Designing a small helical binder for a bacterial DUF937 protein

The target is a bacterial protein containing a DUF937 domain, and the chain used here may be just one domain of it. The site is built mostly from helices, with many hydrophobic side chains and some polar and charged ones.

The target sequence is: MGLFDQIVSAIDNPNLQASTGQLGGILNTVQSLSNAQGANPESTQTAVGVVGKHVRSALKSQPSGGQAQALVDQYSGTGTNPEAVNTLFSEGQQQQMVQEISQRTGLDSKAIAGMLPMLVPLVLNLLNSGSQSKDPRQGGNPVLNSFLDSNGDGDVDVSDAMRMAGQFLSKR

The starting binder, a 69-residue miniprotein, is: SSSESREKRRKELEELKEKFIELIREAKKEGDKEEVRELRRGAIPLIIMFIFSGNYYKEAKELNDFLEQ

Predicted complex (target, then binder):
Amino acid sequence: MGLFDQIVSAIDNPNLQASTGQLGGILNTVQSLSNAQGANPESTQTAVGVVGKHVRSALKSQPSGGQAQALVDQYSGTGTNPEAVNTLFSEGQQQQMVQEISQRTGLDSKAIAGMLPMLVPLVLNLLNSGSQSKDPRQGGNPVLNSFLDSNGDGDVDVSDAMRMAGQFLSKR
Amino acid sequence: SSSESREKRRKELEELKEKFIELIREAKKEGDKEEVRELRRGAIPLIIMFIFSGNYYKEAKELNDFLEQ
Repeated sequence: MGLFDQIVSAIDNPNLQASTGQLGGILNTVQSLSNAQGANPESTQTAVGVVGKHVRSALKSQPSGGQAQALVDQYSGTGTNPEAVNTLFSEGQQQQMVQEISQRTGLDSKAIAGMLPMLVPLVLNLLNSGSQSKDPRQGGNPVLNSFLDSNGDGDVDVSDAMRMAGQFLSKR
Repeated sequence: SSSESREKRRKELEELKEKFIELIREAKKEGDKEEVRELRRGAIPLIIMFIFSGNYYKEAKELNDFLEQ
């Protein structure tokens, strides 16, 4: 069962917590960061993907899924939060992310390092979009759980997601 | 991993986006609120997955903007 199917099953609740407003805020933040750095949104999107891989590793190292969710709750957002970066990543891990993004996008390393305080909360906000409730007493987070449970290669297979969406639509 | 393969995926995404939009418009015209909710349930994870992929920003934004209407 792929990540798409897990997310669809998890948001089968009539109280849908993922919202187009939340996702719209995330997408607008990608555009704003791109504008600020003189980059196209595709390059910033690539940076989001790389940061997501490293955030997954940091969250998997937490003692429990509940502690991972607490970090997601505490640090998710569309603003700047350097504490999110420093809490999740050592200085060495931050440098590794910066170099990987620079190699893939050609963006300047100083610019990328300046983006991390917004990129890290943005990735956490995307994970938090899968929460079934904003109330901690009610909530699981099937998106976070599926993200952590993937097979360690960490890749979201877009072709698989598109195939499953097509199958979802064909049932209609 | 070729440009040909990437272009094929982009075309398939565009077709999926258009199909979601078409079906949601039909369900709204019919007043079928349950079908609208079900279709949104399928579209939102697709948007999330495209954002995490590190690609398809434009397609994700277009679909999300439609859902916000």

Every structure and every verdict on binding here comes from computation, not from experiment.

The binder has three helices. Its first lies against target Met162, Ala165 and Leu169, its second runs past target Phe4, Leu23 and Leu126, and its third meets target Thr20 and Leu27. Each mutant is made from the current lead and compared with it. Replacements are always in the binder.

We begin with Pro45 to Ala, which is predicted to be advantageous. In the middle of the second helix, the proline rests on target Phe4, Ile7, Val8 and Ile11. Alanine keeps all but Ile11, and binder Met49 now reaches target Phe4 and Ile7. Proline cannot donate a backbone hydrogen bond, so alanine probably allows a more regular helix while still fitting a tight spot. This mutant becomes the current lead.

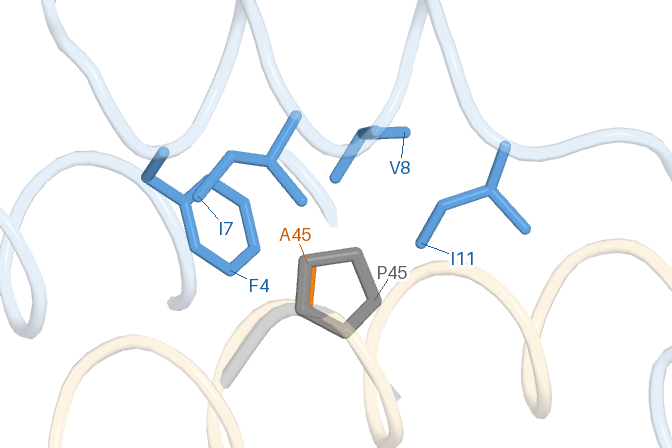
Pro45 to Ala beside target Phe4, Ile7, Val8 and Ile11, with the old side chain gray, the new one orange and target residues blue. Here and below, any dashes link polar atoms that lie close in one sampled model; the description keeps to bonds found in a majority of the models.

Tyr57 to Phe with Asn64 to His is predicted to be severely damaging. In the lead, these third-helix residues hydrogen-bond to the target backbone, Tyr57 at Leu27 and Asn64 at Thr20. The mutant cannot be placed on the target with confidence, so we have no new contacts to read. Losing those anchors is a plausible cause, though either replacement could be responsible.

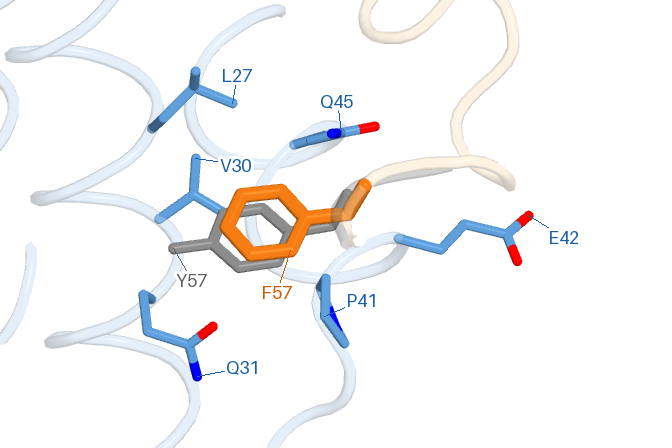
Tyr57 to Phe, with target Leu27, Val30, Gln31, Pro41, Glu42 and Gln45.

Next come Leu39 to Phe, Ile47 to Leu and Phe52 to Tyr, all in the second helix, and the set is predicted to be damaging. Phe39 picks up target Arg172, and position 47 stays on target Leu23. Tyr52 keeps target Leu126 but loses Leu127 and Phe147. A hydroxyl may sit poorly in such an oily patch, although it is not tested alone.

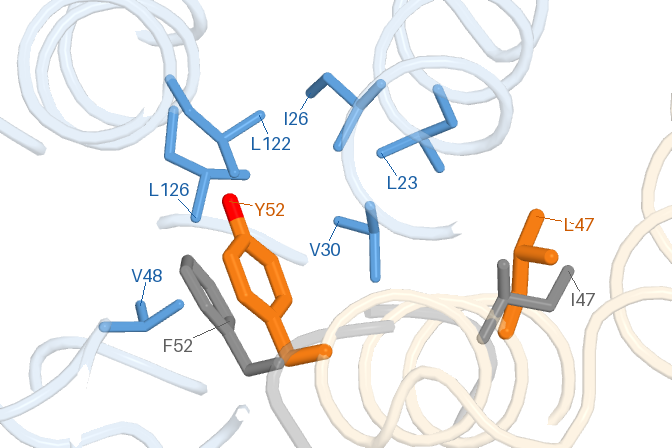
Phe52 to Tyr and Ile47 to Leu near target Leu23 and Leu126, with the old binder overlaid on the new pose.

Leu67 to Thr, on its own, is predicted to be damaging. Near the end of the third helix, leucine lies against target Thr20. Threonine hardly reaches it, and binder Asn64 stops packing there too. A shorter, beta-branched residue probably offers less cover and supports the helix less well.

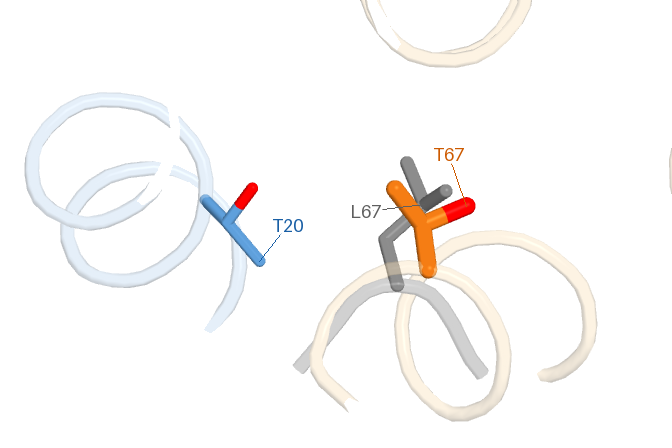
Leu67 to Thr, with target Thr20.

Combining Arg41 to Leu, Ala60 to Val and Leu67 to Tyr gives a mutant predicted to be strongly damaging. Binder Arg41 hydrogen-bonds to the backbone of target Val8, which a leucine side chain cannot do, and Leu41 simply leans on target Ile11 and Asp12. Val60 makes little contact, and Tyr67 lets go of target Thr20. The cost may come from several places.

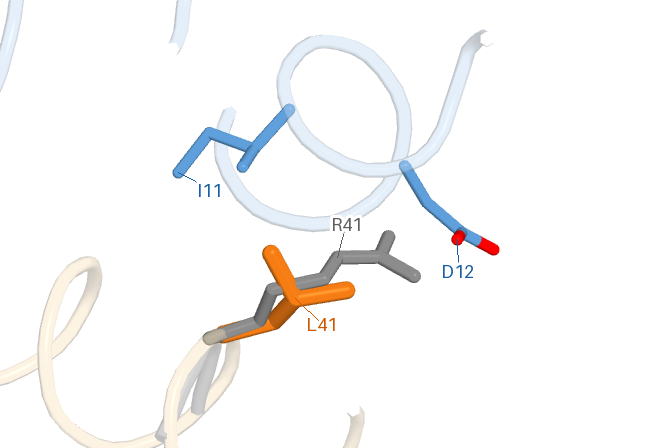
Arg41 to Leu near target Ile11 and Asp12, with the old binder overlaid on the new pose.

Now take Glu35 to Asp, Gly42 to Tyr and Phe52 to Leu, which together are predicted to be advantageous. Asp35 preserves the salt bridge to target Arg172. Where glycine only grazed the surface, Tyr42 lays a ring against target Phe4, Val8 and Phe168. Leu52 stays on target Leu126 and trades Leu127 and Phe147 for Val156. Filling the gap at 42 is an attractive explanation, but the credit belongs to the set. All three pass into the current lead.

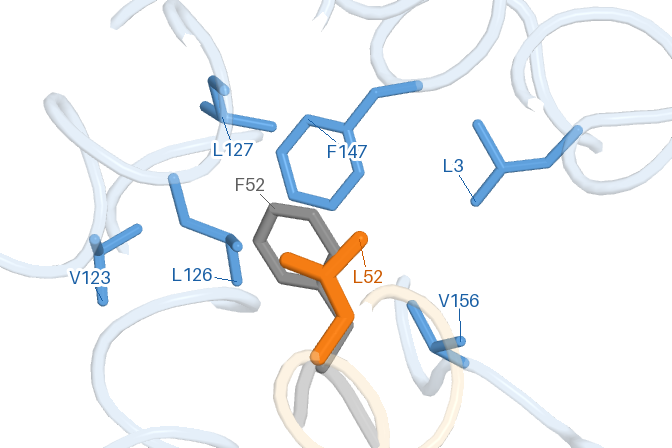
Phe52 to Leu, with target Leu126, Leu127, Phe147 and Val156.

Arg40 to Gln is predicted to be tolerated, with no clear change. The arginine hydrogen-bonds to target Asn15 and the backbone of Pro14, whereas glutamine only brushes target Leu16. Those bonds evidently add little, perhaps because water competes for them. We keep the lead as it is.

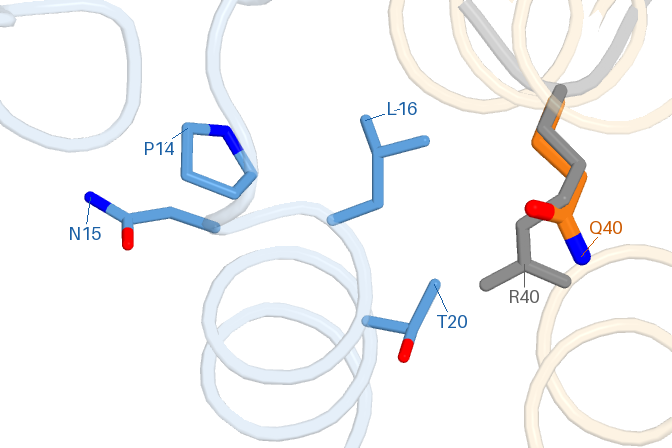
Arg40 to Gln, with target Pro14, Asn15, Leu16 and Thr20.

For Leu13 to Lys with Leu46 to Trp, the effect is predicted to be very damaging. In the first helix, Lys13 leaves target Met162 and hydrogen-bonds to the backbone of target Val156. Trp46 keeps target Phe4 and Ala161 but swaps Ala165 for Val156, and binder Gly54 loses its bonds to target Thr46. A charge in a hydrophobic position and an oversized ring could each disturb the fit.

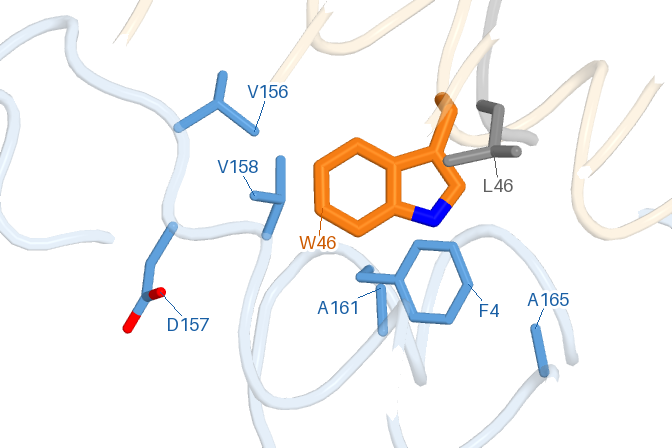
Leu46 to Trp, with target Phe4, Val156, Ala161 and Ala165.

Phe20 to Trp, Leu23 to Glu and Ala60 to Phe are jointly predicted to be highly damaging. Trp20 touches the same target residues as before, Ala165, Phe168 and Leu169. Glu23 lies against target Leu169 and Arg172 without forming a salt bridge, and Phe60 scarcely meets the target. These contacts do not explain so large a drop; the bulkier rings may strain the binder's own fold.

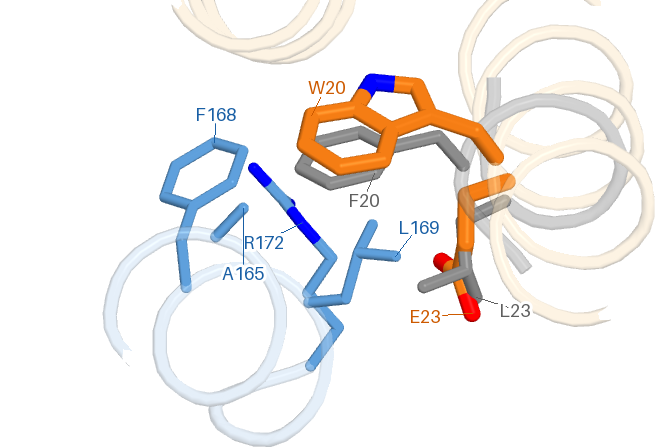
Phe20 to Trp and Leu23 to Glu, with target Ala165, Phe168, Leu169 and Arg172.

The mutant carrying Leu13 to Met, Asn55 to Gly and Tyr57 to Phe is predicted to be severely damaging. Met13 still covers target Met162. In the loop, Gly55 loses a backbone hydrogen bond to target Gln45. Phe57 stays on target Leu27 and Val30, but has no hydroxyl to bond to the Leu27 backbone. Both mutants with Phe57 fare badly, which suggests that the hydroxyl matters, without isolating it.

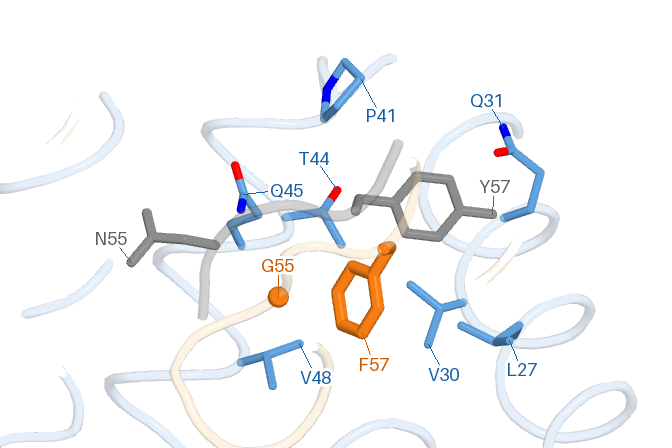
Tyr57 to Phe and Asn55 to Gly, with target Leu27, Val30, Pro41 and Gln45.

We turn to Tyr42 to Phe with Phe50 to Ile, a pair predicted to be advantageous. Phe42 covers target Phe4, Val8 and Phe168 just as tyrosine does, so this hydroxyl seems dispensable. Position 50 stays at the fringe, near target Gln45 and Val158. Elsewhere, binder Arg40 bonds to target Gln17 and binder Tyr56 to target Glu42, but the replaced residues' own contacts do not explain the gain. This is the new current lead.

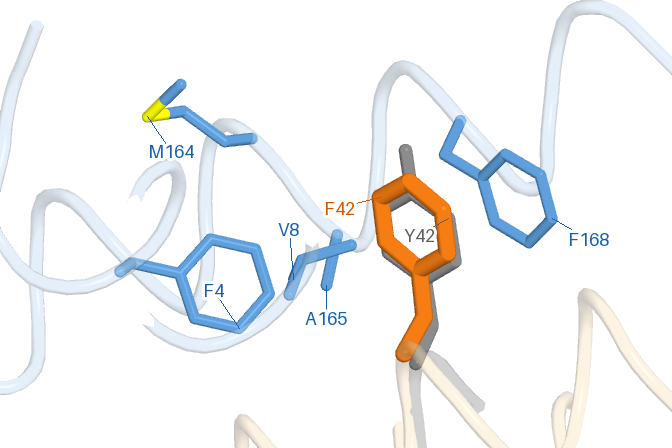
Tyr42 to Phe, with target Phe4, Val8 and Phe168.

Arg40 to Ala plus Asn64 to Gln is predicted to be damaging. Ala40 gives up the bond to target Gln17. Gln64 still touches target Leu23 and Leu27 but loses Thr20, including the backbone hydrogen bond. Since Arg40 could be replaced earlier, suspicion falls on position 64, where the extra carbon may misplace the amide.

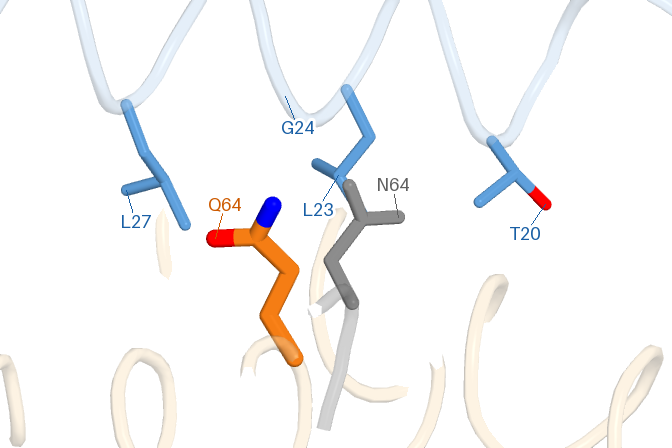
Asn64 to Gln, with target Thr20, Leu23, Gly24 and Leu27.

With Leu13 to Met and Asp35 to Thr, the change is predicted to be tolerated, leaving things about level. Methionine takes over leucine's contact with target Met162, while Thr35 gives up the salt bridge to target Arg172. That charge pair, at the very end of the target chain, therefore looks optional. The lead stays.

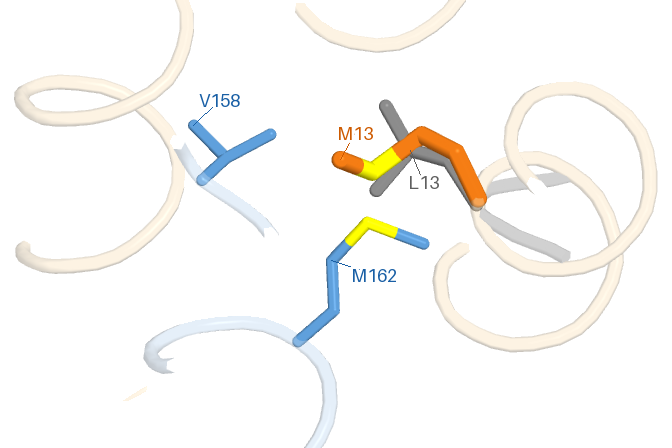
Leu13 to Met, with target Val158 and Met162.

Phe42 to Tyr, Ile47 to Val and Leu67 to Met are together predicted to be tolerated, with no real gain or loss. Each keeps its target partners: Phe4, Val8 and Phe168 for position 42, Leu23 for 47, and Thr20 for 67. Similar side chains seem able to do these jobs, and the earlier gain may have owed more to Ile50 than to Phe42. None is carried forward.

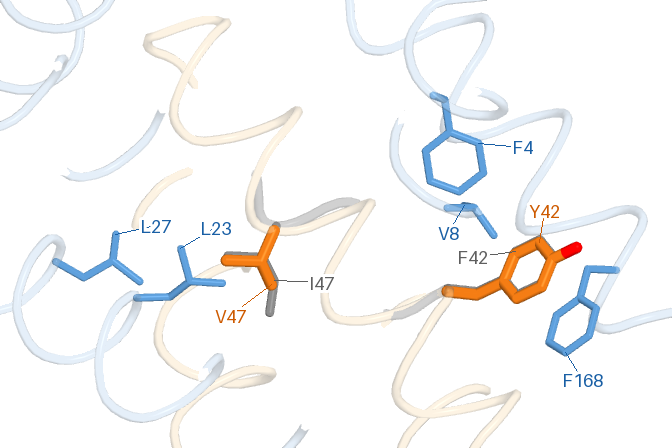
Phe42 to Tyr and Ile47 to Val, with target Phe4, Val8, Leu23 and Phe168.

Leu16 to Ile, Leu52 to Phe and Ser53 to Val make a mutant predicted to be strongly damaging. Ile16 keeps target Met162 but loses Ala165. Phe52 regains target Leu127, and Val53 moves to target Val158, so both leave target Val156. Phe52 was present in earlier leads, so the trouble may lie in its new surroundings or in adding beta-branched residues to helices.

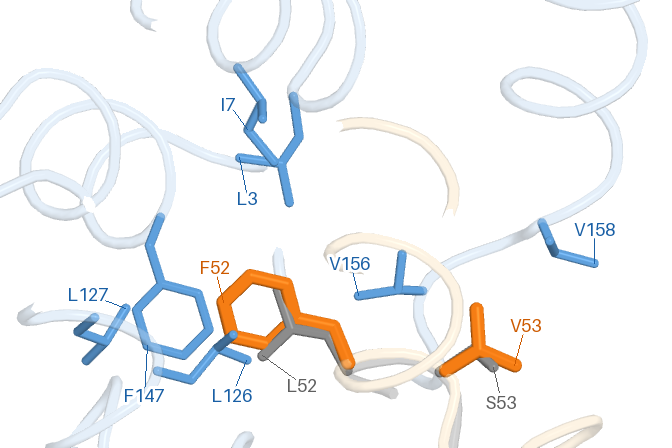
Leu52 to Phe and Ser53 to Val, with target Leu126, Leu127, Phe147, Val156 and Val158.

Asp35 to Lys with Ile50 to Lys is predicted to be very damaging. Lys35 abandons target Arg172 for Leu169, while Lys50 forms a salt bridge to target Asp155. Threonine at 35 was accepted, so the lost bridge is an unlikely explanation by itself. Repulsion from target Arg172, or a charge at the formerly hydrophobic position 50, fits better.

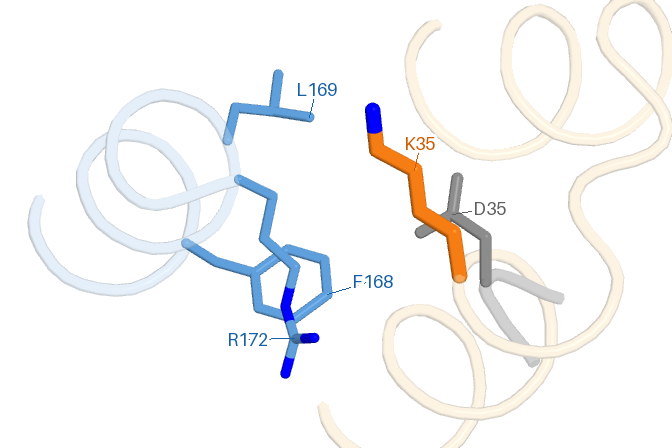
Asp35 to Lys, with target Phe168, Leu169 and Arg172.

Ile44 to Leu, Leu46 to Ala and Lys61 to Gln, taken together, are predicted to be damaging. Leu44 trades target Thr20 for Leu23, Ala46 no longer reaches target Ala161, and Gln61 stays on target Leu27. Binder loop residues 54 to 56 also lose their backbone bonds to the target. A cavity at 46 may contribute, though we cannot separate the replacements.

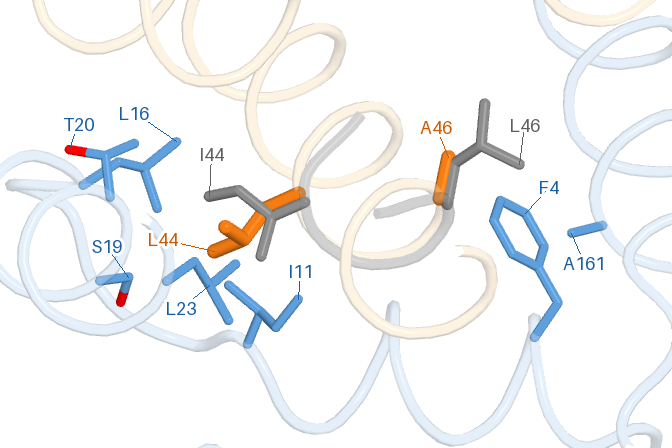
Ile44 to Leu and Leu46 to Ala, with target Phe4, Ile11, Leu16, Thr20, Leu23 and Ala161.

The best design is thus the lead that introduced Phe42 and Ile50, which also carries Asp35, Ala45 and Leu52. It is predicted to bind far better than the starting design, with a confidently modelled interface.

Its sequence is: SSSESREKRRKELEELKEKFIELIREAKKEGDKEDVRELRRFAIALIIMIILSGNYYKEAKELNDFLEQ

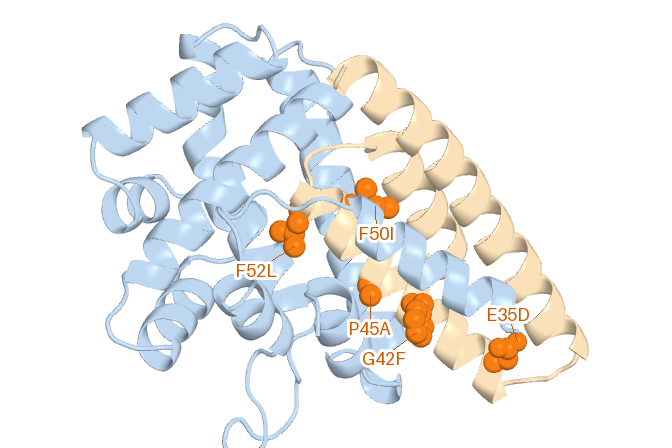
The whole final complex, with the target pale blue, the binder pale orange and side chains that differ from the start as orange spheres.

So what does this target want? The predictions favor a hydrophobic second helix on the binder: alanine rather than proline at 45, an aromatic ring at 42 against target Phe4, Val8 and Phe168, and medium-sized aliphatic residues at 44, 46, 47, 50 and 52. Binder Ile48, Met49 and Ile51 complete that surface but were never varied. On the first helix, they favor leucine or methionine at 13, with Leu16 and Phe20, covering target Met162, Ala165 and Leu169.

Around this core, the predictions favor keeping binder Arg41, Tyr57 and Asn64, which hydrogen-bond to the target backbone, along with leucine or methionine at 67 over target Thr20. Binder positions 35 and 40 appear more forgiving. They argue against lysine at 13, 35 or 50, oversized rings at 20, 46 or 60, and shrinking 46 or 67. Most of these preferences come from replacements made together, so they are less certain than the single-replacement results at 40, 45 and 67.